The antibody Fv described here covers a surface of bacterial S-adenosylmethionine tRNA ribosyltransferase that includes a helix bearing target R6, R7 and T10, the loop at A14 and E15, the stretch from R48 to E53, the loop around E62, and the end of the sequence shown, A75 to R77. All structures and binding outcomes below come from computation, and none has been measured.

Target sequence: MAESIRRLATQRGAEKSICPSEVARELGGESWRGLMRPVRDTAMELARQGEIEVLRKGKPVEPGEVRGVIRLRIAAR

Starting Fv: VH: QVQLVQSGAEVKKPGASVKVSCKAFGYTSDSDYIHWVRQAPGQGLEWVGWIKPYSGRANYAQKFQGRVTMTRDTSISTAYMELSRLRSDDTAVYYCARANSGSPDKVIWGQGTMVTVSS VL: DIQMTQSPSSVSASVGDRVTIACRASESIITALNWYQQRPGKAPQLLIYAASNLGSGVPSRFSGSGSGTDFTLTINSLQPEDFATYYCQQTFGATDTFGGGTKLEIK

Modelled complex:
């Protein structure tokens, strides 16, 4: 799961972002909705490690119990 | 617009510690990463680690794990790198560099800080 | 940490030449690779980010290519100011790694 997030975010580029559902669909196909929470949780851990950023309304937020729609972006460091 | 100014040269004995500062002038953001990169005389670039000033999170190269600590003081826009148990092969110019995840086309470098470790 | 191997370690070339420099990662980094130029006595400067994108203010004679493990920096029509040392840098995962560098010298 972490590898899919890293790859998709890297392929999209640091000037754009991905939706967590893109990761879920890649891994789960038609059963992707059940993967949404695991993808969000894994994304928060990657963000704590500085590998990606979690975005709300286009702005980076601290990883954690973030409510609502998020997007994921590779951390261009 | 962004400028990084590092602390002055240091001469240390083996076994001591050194703390280098990197002050940012101009606009800074919560998407900033401050990297520390060193270069021994006549040698290549060696990545030491990065710190995210907004959160204080840091990651270090395996080689420096246990000897390096990166910190910051957000009130004065300054990042620090402290290297302990110095040895002669730690002699190098230490650079800080700022990358911003929203502007990947630009990386700003400090002027470098020479750290000399000799008996 | 991901290992980065640069080749050649040095190259001699003339003004107007085309030069290629290679960089290899020990595992796939997709496109998470930067190229830096360092002139003697100066701090490094970003040339290429994300394998193929020009850094700000970088002349179009520089180009980057590759993905996965194998990457190339190409300099078309060398200029006198291009004689420098070049480094690749992987930025994949939690840590970074520089390649060993390639010194480009005047022939």
């Amino acid at each position: 799961m972490a590898e899919s997030i890293r790859r998709l975010a890297t392929q999209r580029g640091a000037e754009k972002s991905i939706c967590p559902s893109e990761v879920a669909r890649e891994l789960g196909g038609e059963s992707w909705r059940g993967l949404m929470r695991p993808v969000r949780d894994t994304a928060m851990e990657l963000a704590r490690q500085g590998e990606i950023e979690v975005l709300r309304k286009g702005k980076p937020v601290e990883p954690g119990e973030v409510r609502g729609v998020i997007r994921l972006r590779i951390a261009a460091r | 617009q962004v400028q990084l100014v590092q602390s002055g040269a240091e001469v240390k004995k083996p076994g001591a510690s050194v703390k280098v500062s990197c002050k940012a002038f101009g606009y800074t953001s919560d998407s900033d990463y401050i990297h520390w990169v060193r270069q021994a005389p006549g040698q290549g670039l060696e990545w030491v680690g990065w710190i995210k000033p907004y959160s204080g999170r840091a990651n270090y190269a395996q080689k420096f794990q246990g000897r390096v600590t990166m910190t910051r003081d957000t009130s004065i826009s300054t990042a620090y790198m402290e290297l302990s148990r110095l040895r002669s092969d730690d002699t190098a110019v230490y650079y800080c560099a700022r990358a911003n995840s929203g502007s990947p086309d630009k990386v700003i470098w400090g002027q470098g800080t020479m750290v000399t470790v000799s008996s | 940490d991901i290992q980065m191997t640069q080749s050649p370690s040095s190259v001699s070339a003339s003004v107007g030449d085309r030069v290629t420099i290679a960089c290899r990662a020990s595992e796939s980094i997709i496109t998470a690779l930067n190229w830096y130029q360092q002139r003697p006595g100066k701090a490094p400067q970003l040339l290429i980010y994300a394998a193929s994108n020009l850094g700000s203010g970088v002349p179009s004679r520089f180009s980057g290519s590759g993905s996965g493990t194998d990457f190339t920096l190409t300099i078309n029509s060398l200029q006198p100011e291009d004689f420098a040392t070049y480094y690749c840098q992987q930025t994949f995962g939690a840590t970074d790694t520089f390649g060993g560098g390639t010194k480009l010298e005047i022939k």

Numbering is sequential along each chain, and antibody residues are marked heavy or light. Each design is made from, and compared with, the parent, meaning the best sequence up to that point.

Light A94M, in CDR-L3, lowers predicted affinity. The parent's alanine rests against target E51, and a longer, nonpolar methionine may fit poorly beside that acidic residue. The mutant cannot be placed reliably on the target, so its contacts are unknown.

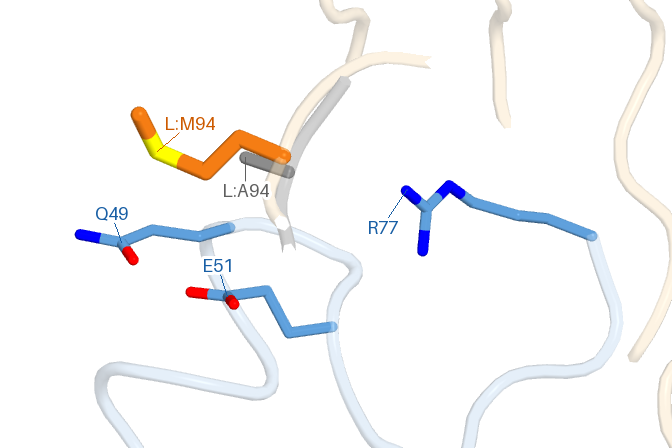
Light A94M near target Q49, E51 and R77, with the old side chain in gray, the new one in orange and target residues in blue. Here and below, any dashes link polar atoms that lie close in one sampled model; a bond that most other predictions lack is treated as absent in the text.

With light T31H, in CDR-L1, predicted binding is reduced. The threonine only grazes target T10, so there is little contact to lose. The larger imidazole ring may be hard to accommodate, although no dependable model of this complex is available to show it.

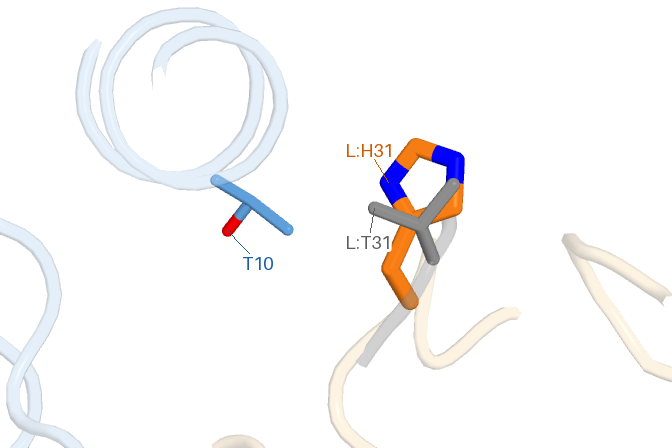
Light T31H beside target T10.

Heavy Y33L, in CDR-H1, is expected to reduce affinity sharply. The tyrosine lies against target A75 and R77, whereas the leucine design has no well-defined binding mode. A flat aromatic ring probably supports the arginine in a way that a branched aliphatic side chain cannot.

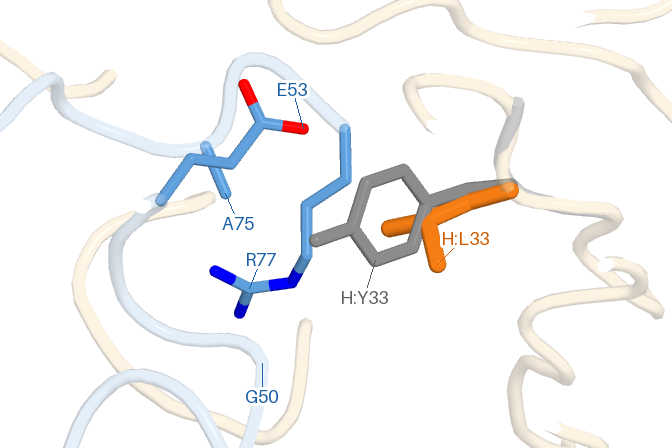
Heavy Y33L laid onto the parent's pose, with target G50, E53, A75 and R77.

For light G93W, in CDR-L3, predicted affinity falls steeply. The glycine hydrogen-bonds through its backbone to target R77. The mutant's placement is uncertain, but tryptophan could crowd the interface or disfavor the loop conformation that presents this bond.

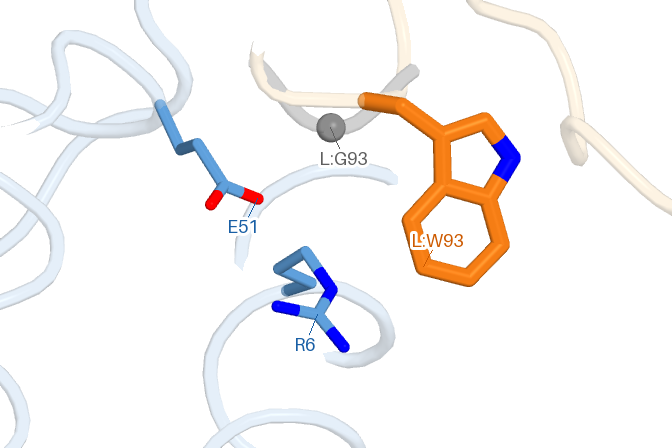
Light G93W with target R6 and E51.

Heavy S101A, in CDR-H3, gives lower predicted affinity. The serine hydrogen-bonds to target E53 and sits against A76. Alanine is similar in size but lacks the hydroxyl, so loss of that bond is a likely cause, though the mutant complex is too uncertain to inspect.

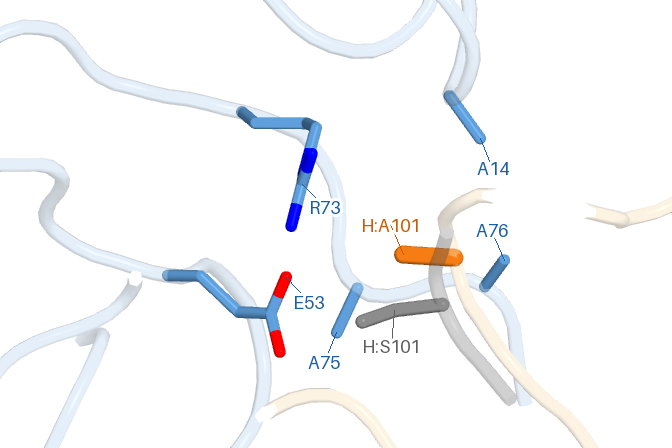
Heavy S101A among target E53, R73, A75 and A76.

Further along CDR-H3, heavy P104N reduces predicted binding. The proline contacts target A14 and restricts the loop backbone. A polar, more flexible asparagine may give up both the nonpolar contact and the restraint; its own interactions cannot be assigned with confidence.

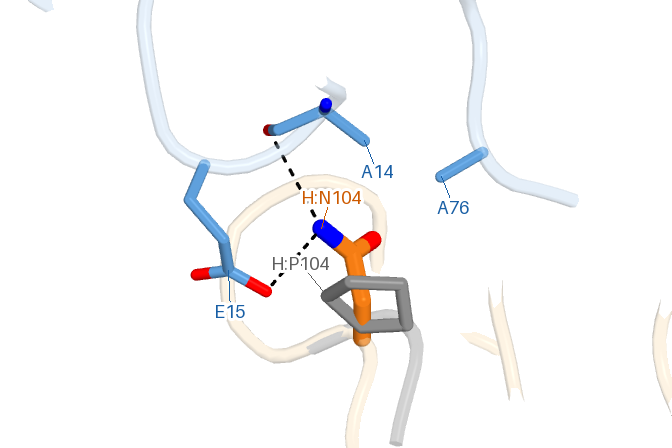
Heavy P104N near target A14, E15 and A76.

With light D96Y, in CDR-L3, predicted affinity is much lower. The aspartate forms a salt bridge with target R77, and no reliable complex emerges after its replacement. Tyrosine removes the charge and adds bulk, and this design alone cannot separate the two effects.

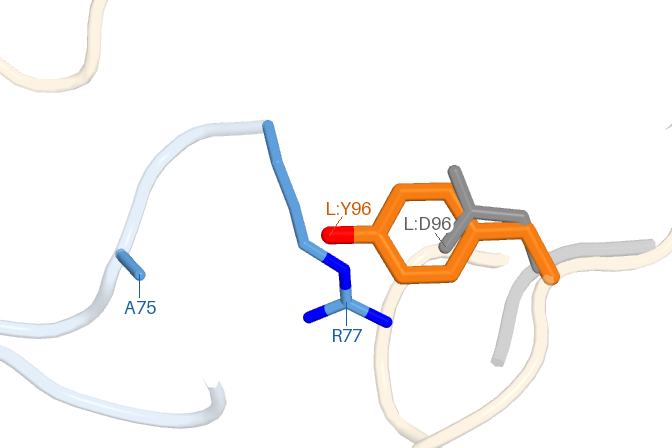
Light D96Y laid onto the parent's pose, with target A75 and R77.

Light D96N, at the same position, is also expected to reduce affinity greatly. Asparagine nearly matches aspartate in shape but cannot form the salt bridge with target R77. The binding mode is again unresolved, yet the comparison suggests that the negative charge itself matters.

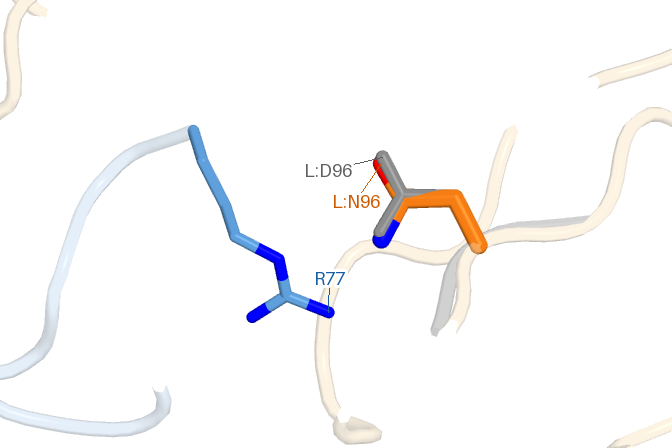
Light D96N laid onto the parent's pose, beside target R77.

When heavy S101R is introduced into CDR-H3, predicted affinity falls. Arginine could in principle pair with target E53, the serine's hydrogen-bond partner, but no trustworthy structure supports such a pairing. Taken with the alanine result, this suggests a site suited to a small polar side chain.

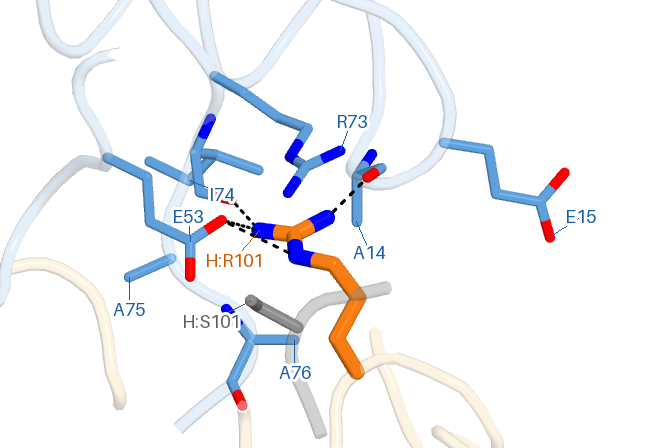
Heavy S101R among target E15, E53, R73 and A76.

Heavy N100H, also in CDR-H3, leaves predicted binding essentially unchanged. Both side chains merely brush target A76. Elsewhere, heavy S31 gains a hydrogen bond to target E53, and heavy Y33 gains packing and a hydrogen bond at the backbone of target G50, while light A94 loses contact with target E51. These shifts bring no net benefit, and the starting Fv remains the parent.

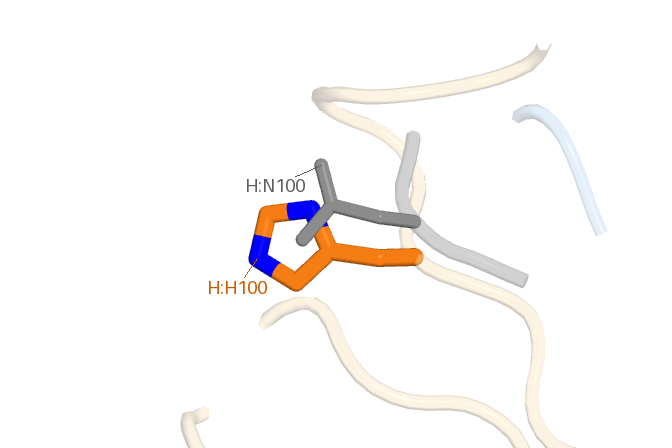
Heavy N100H, with no target residue close enough to be drawn.

Light I30L, in CDR-L1, raises predicted affinity. Isoleucine lies against target R7 and T10, whereas leucine meets R6 and T10, and its different branching may suit this helix better. Light A94 also shifts from target E51 to Q49, heavy P104 reaches target A76, and heavy Y54 leaves target E62. A close approach of like charges between heavy R57 and target R48 disappears, which may help. This design becomes the parent.

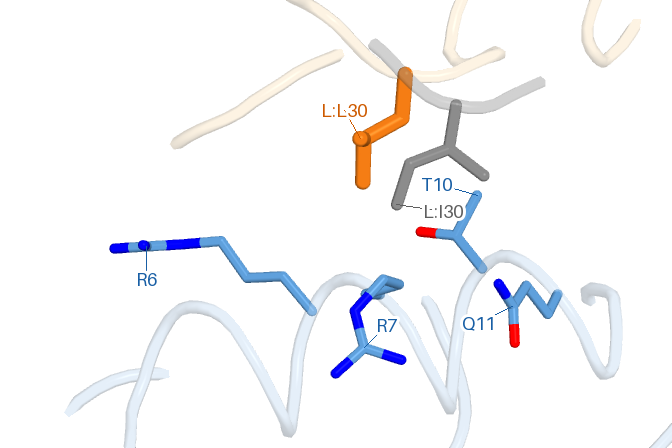
Light I30L beside target R6, R7, T10 and Q11.

With heavy A99I, in CDR-H3, predicted binding is strongly reduced. The alanine methyl group sits directly against target R77. The mutant yields no convincing bound arrangement, but a bulkier, β-branched isoleucine plausibly takes up space that the arginine needs.

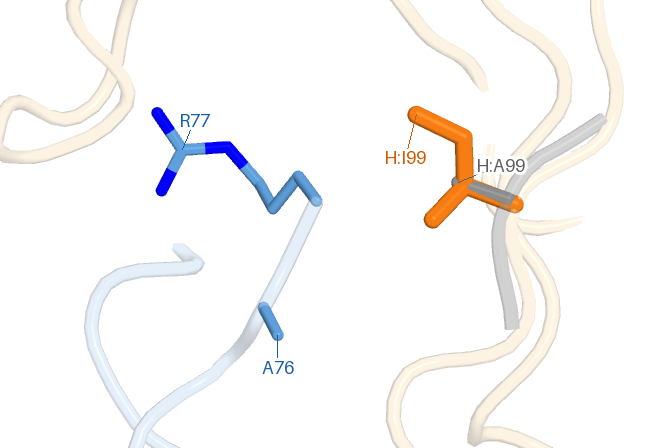
Heavy A99I laid onto the parent's pose, with target A76 and R77.

Light A32L, in CDR-L1, is expected to enhance affinity substantially. The alanine makes no consistent contact with the target, while leucine reaches target T10 and I74. The longer side chain probably fills a gap between helix and strand, burying nonpolar surface. The mutation is carried forward together with light I30L.

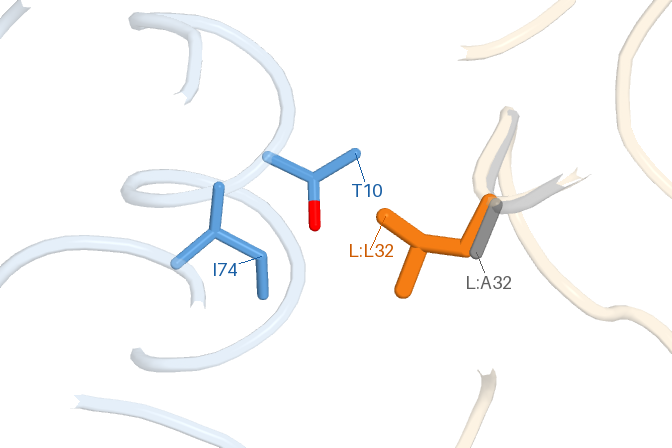
Light A32L with target T10 and I74.

For heavy P104Y, in CDR-H3, predicted affinity is lower. The proline in this parent touches target A14, E15 and A76; tyrosine touches A14, A75, A76 and R77. Meanwhile, target R77 loses its packing against heavy H35 and heavy A99 and its hydrogen bond to the light T95 backbone. The ring appears to unsettle the arginine, and both replacements tried here are consistent with a preference for compact, rigid proline.

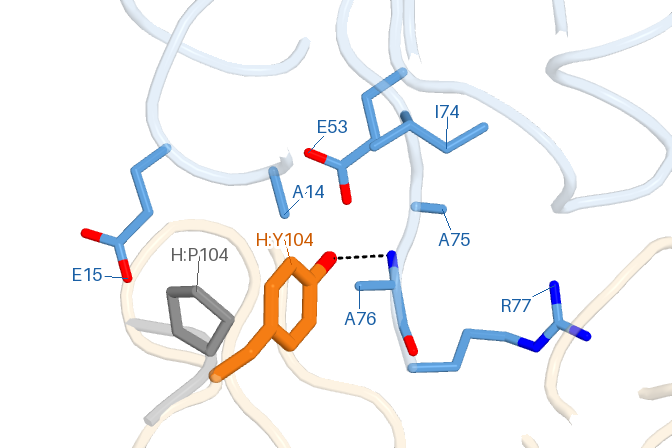
Heavy P104Y among target A14, E15, A75, A76 and R77.

Heavy K52R, in CDR-H2, has no appreciable effect on predicted affinity. Arginine keeps the lysine's salt bridge to target E53 and adds packing there. Target R73 trades a hydrogen bond with heavy S101 for one with heavy S31, and heavy R57 approaches the like charge of target R48. Either cation seems acceptable, and the parent is retained.

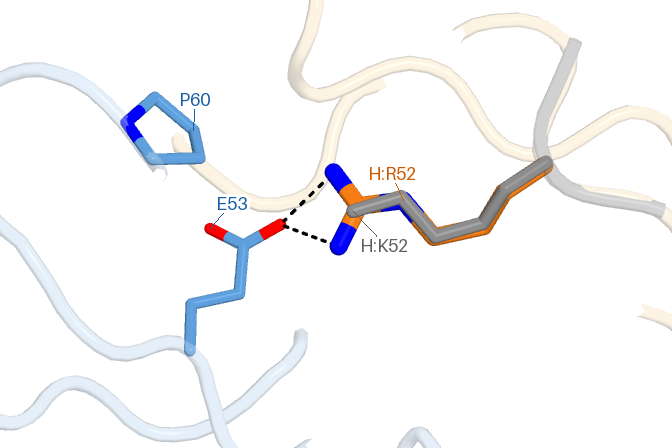
Heavy K52R near target E53 and P60.

With heavy S31G, in CDR-H1, predicted binding is about the same. The serine only skims target E53, P60 and R73, and glycine stays marginally in touch with the first two, which may explain the tolerance. Heavy Y33 gains contact with target G50, while heavy S101 loses its bond to target R73 and heavy P104 leaves target A76. The mutation is not kept.

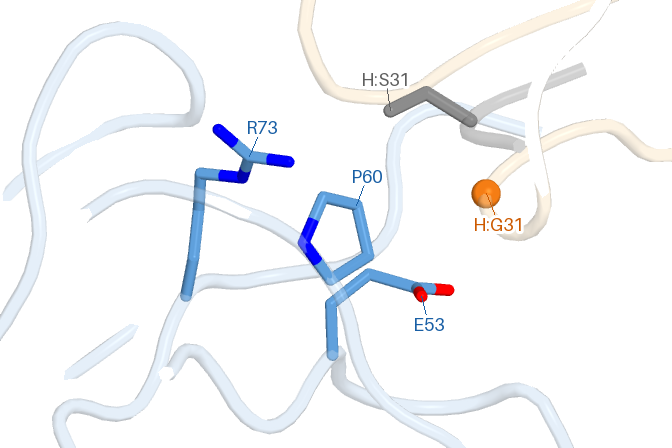
Heavy S31G with target E53, P60 and R73.

Heavy Y33F, in CDR-H1, gives higher predicted affinity. In this parent, the tyrosine hydrogen-bonds to target E53 and lies against R77. Phenylalanine gives up that bond but contacts target G50, A75 and R77. Heavy S31 now bonds to target E53, and heavy S101 bonds to the backbone of target A76 instead of to R73. The heavy K52 salt bridge and the heavy P104 contact with target A76 are lost, and heavy R57 nears target R48. Given the leucine result, the ring seems to be the useful feature, and it may settle better without the hydroxyl. This design becomes the parent.

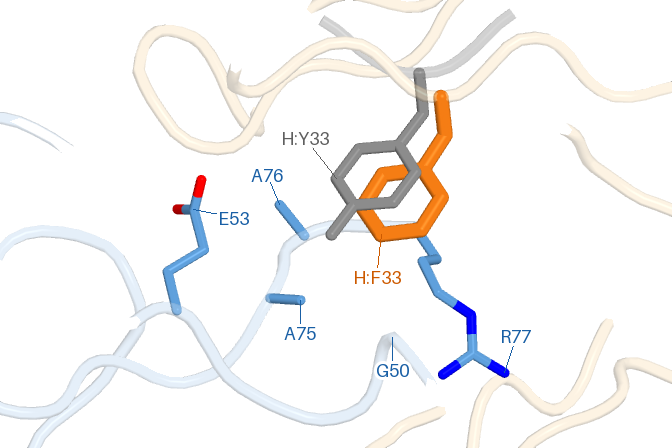
Heavy Y33F among target G50, E53, A75, A76 and R77.

On this parent, light D96Y in CDR-L3 again causes a large fall in predicted affinity. It removes the charge that pairs with target R77, and the Fv can no longer be positioned with confidence. The accumulated mutations apparently do not compensate, and the aspartate stays.

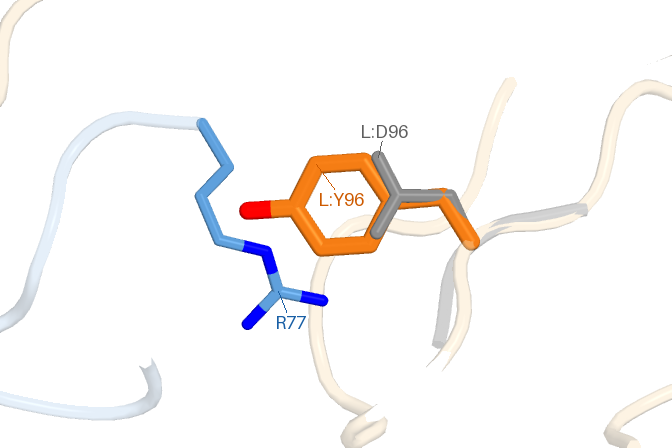
Light D96Y laid onto the parent's pose, beside target R77.

The best design of the series combines heavy Y33F with light I30L/A32L. Its predicted affinity is much higher than that of the starting Fv, and its interface is modelled with confidence.

Final Fv: VH: QVQLVQSGAEVKKPGASVKVSCKAFGYTSDSDFIHWVRQAPGQGLEWVGWIKPYSGRANYAQKFQGRVTMTRDTSISTAYMELSRLRSDDTAVYYCARANSGSPDKVIWGQGTMVTVSS VL: DIQMTQSPSSVSASVGDRVTIACRASESILTLLNWYQQRPGKAPQLLIYAASNLGSGVPSRFSGSGSGTDFTLTINSLQPEDFATYYCQQTFGATDTFGGGTKLEIK

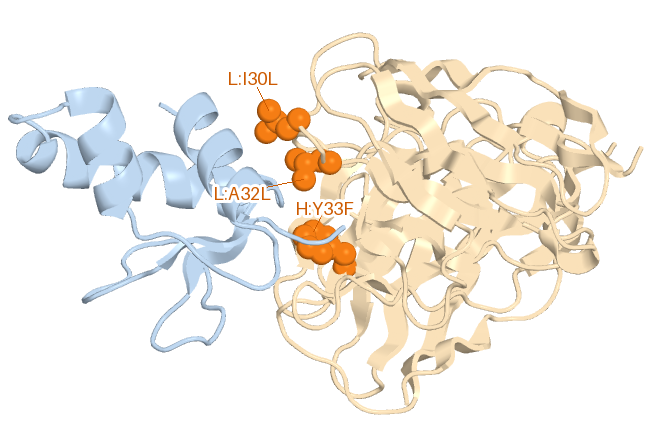
The whole final complex, with the target in pale blue, the Fv in pale orange and the side chains that differ from the start as orange spheres.

Above all, the predictions favor a close-fitting pocket for target R77. It calls for a negative charge at light 96, an aromatic ring at heavy 33, preferably phenylalanine, a small residue at heavy 99 and glycine at light 93. Heavy H35, heavy W50 and the CDR-L3 backbone complete the modelled pocket. A second, nonpolar patch is best served, among the residues tried, by leucines at light 30 and light 32, which together cover target R6, T10 and I74. In CDR-H3, serine is favored at heavy 101, facing target E53, and proline at heavy 104, facing target A14.

Heavy 31, heavy 52 and heavy 100 tolerate the substitutions tried, with no predicted gain. The predictions argue against neutralizing light D96, removing the ring at heavy 33, adding bulk around target R77, or placing larger side chains at light 31 and light 94.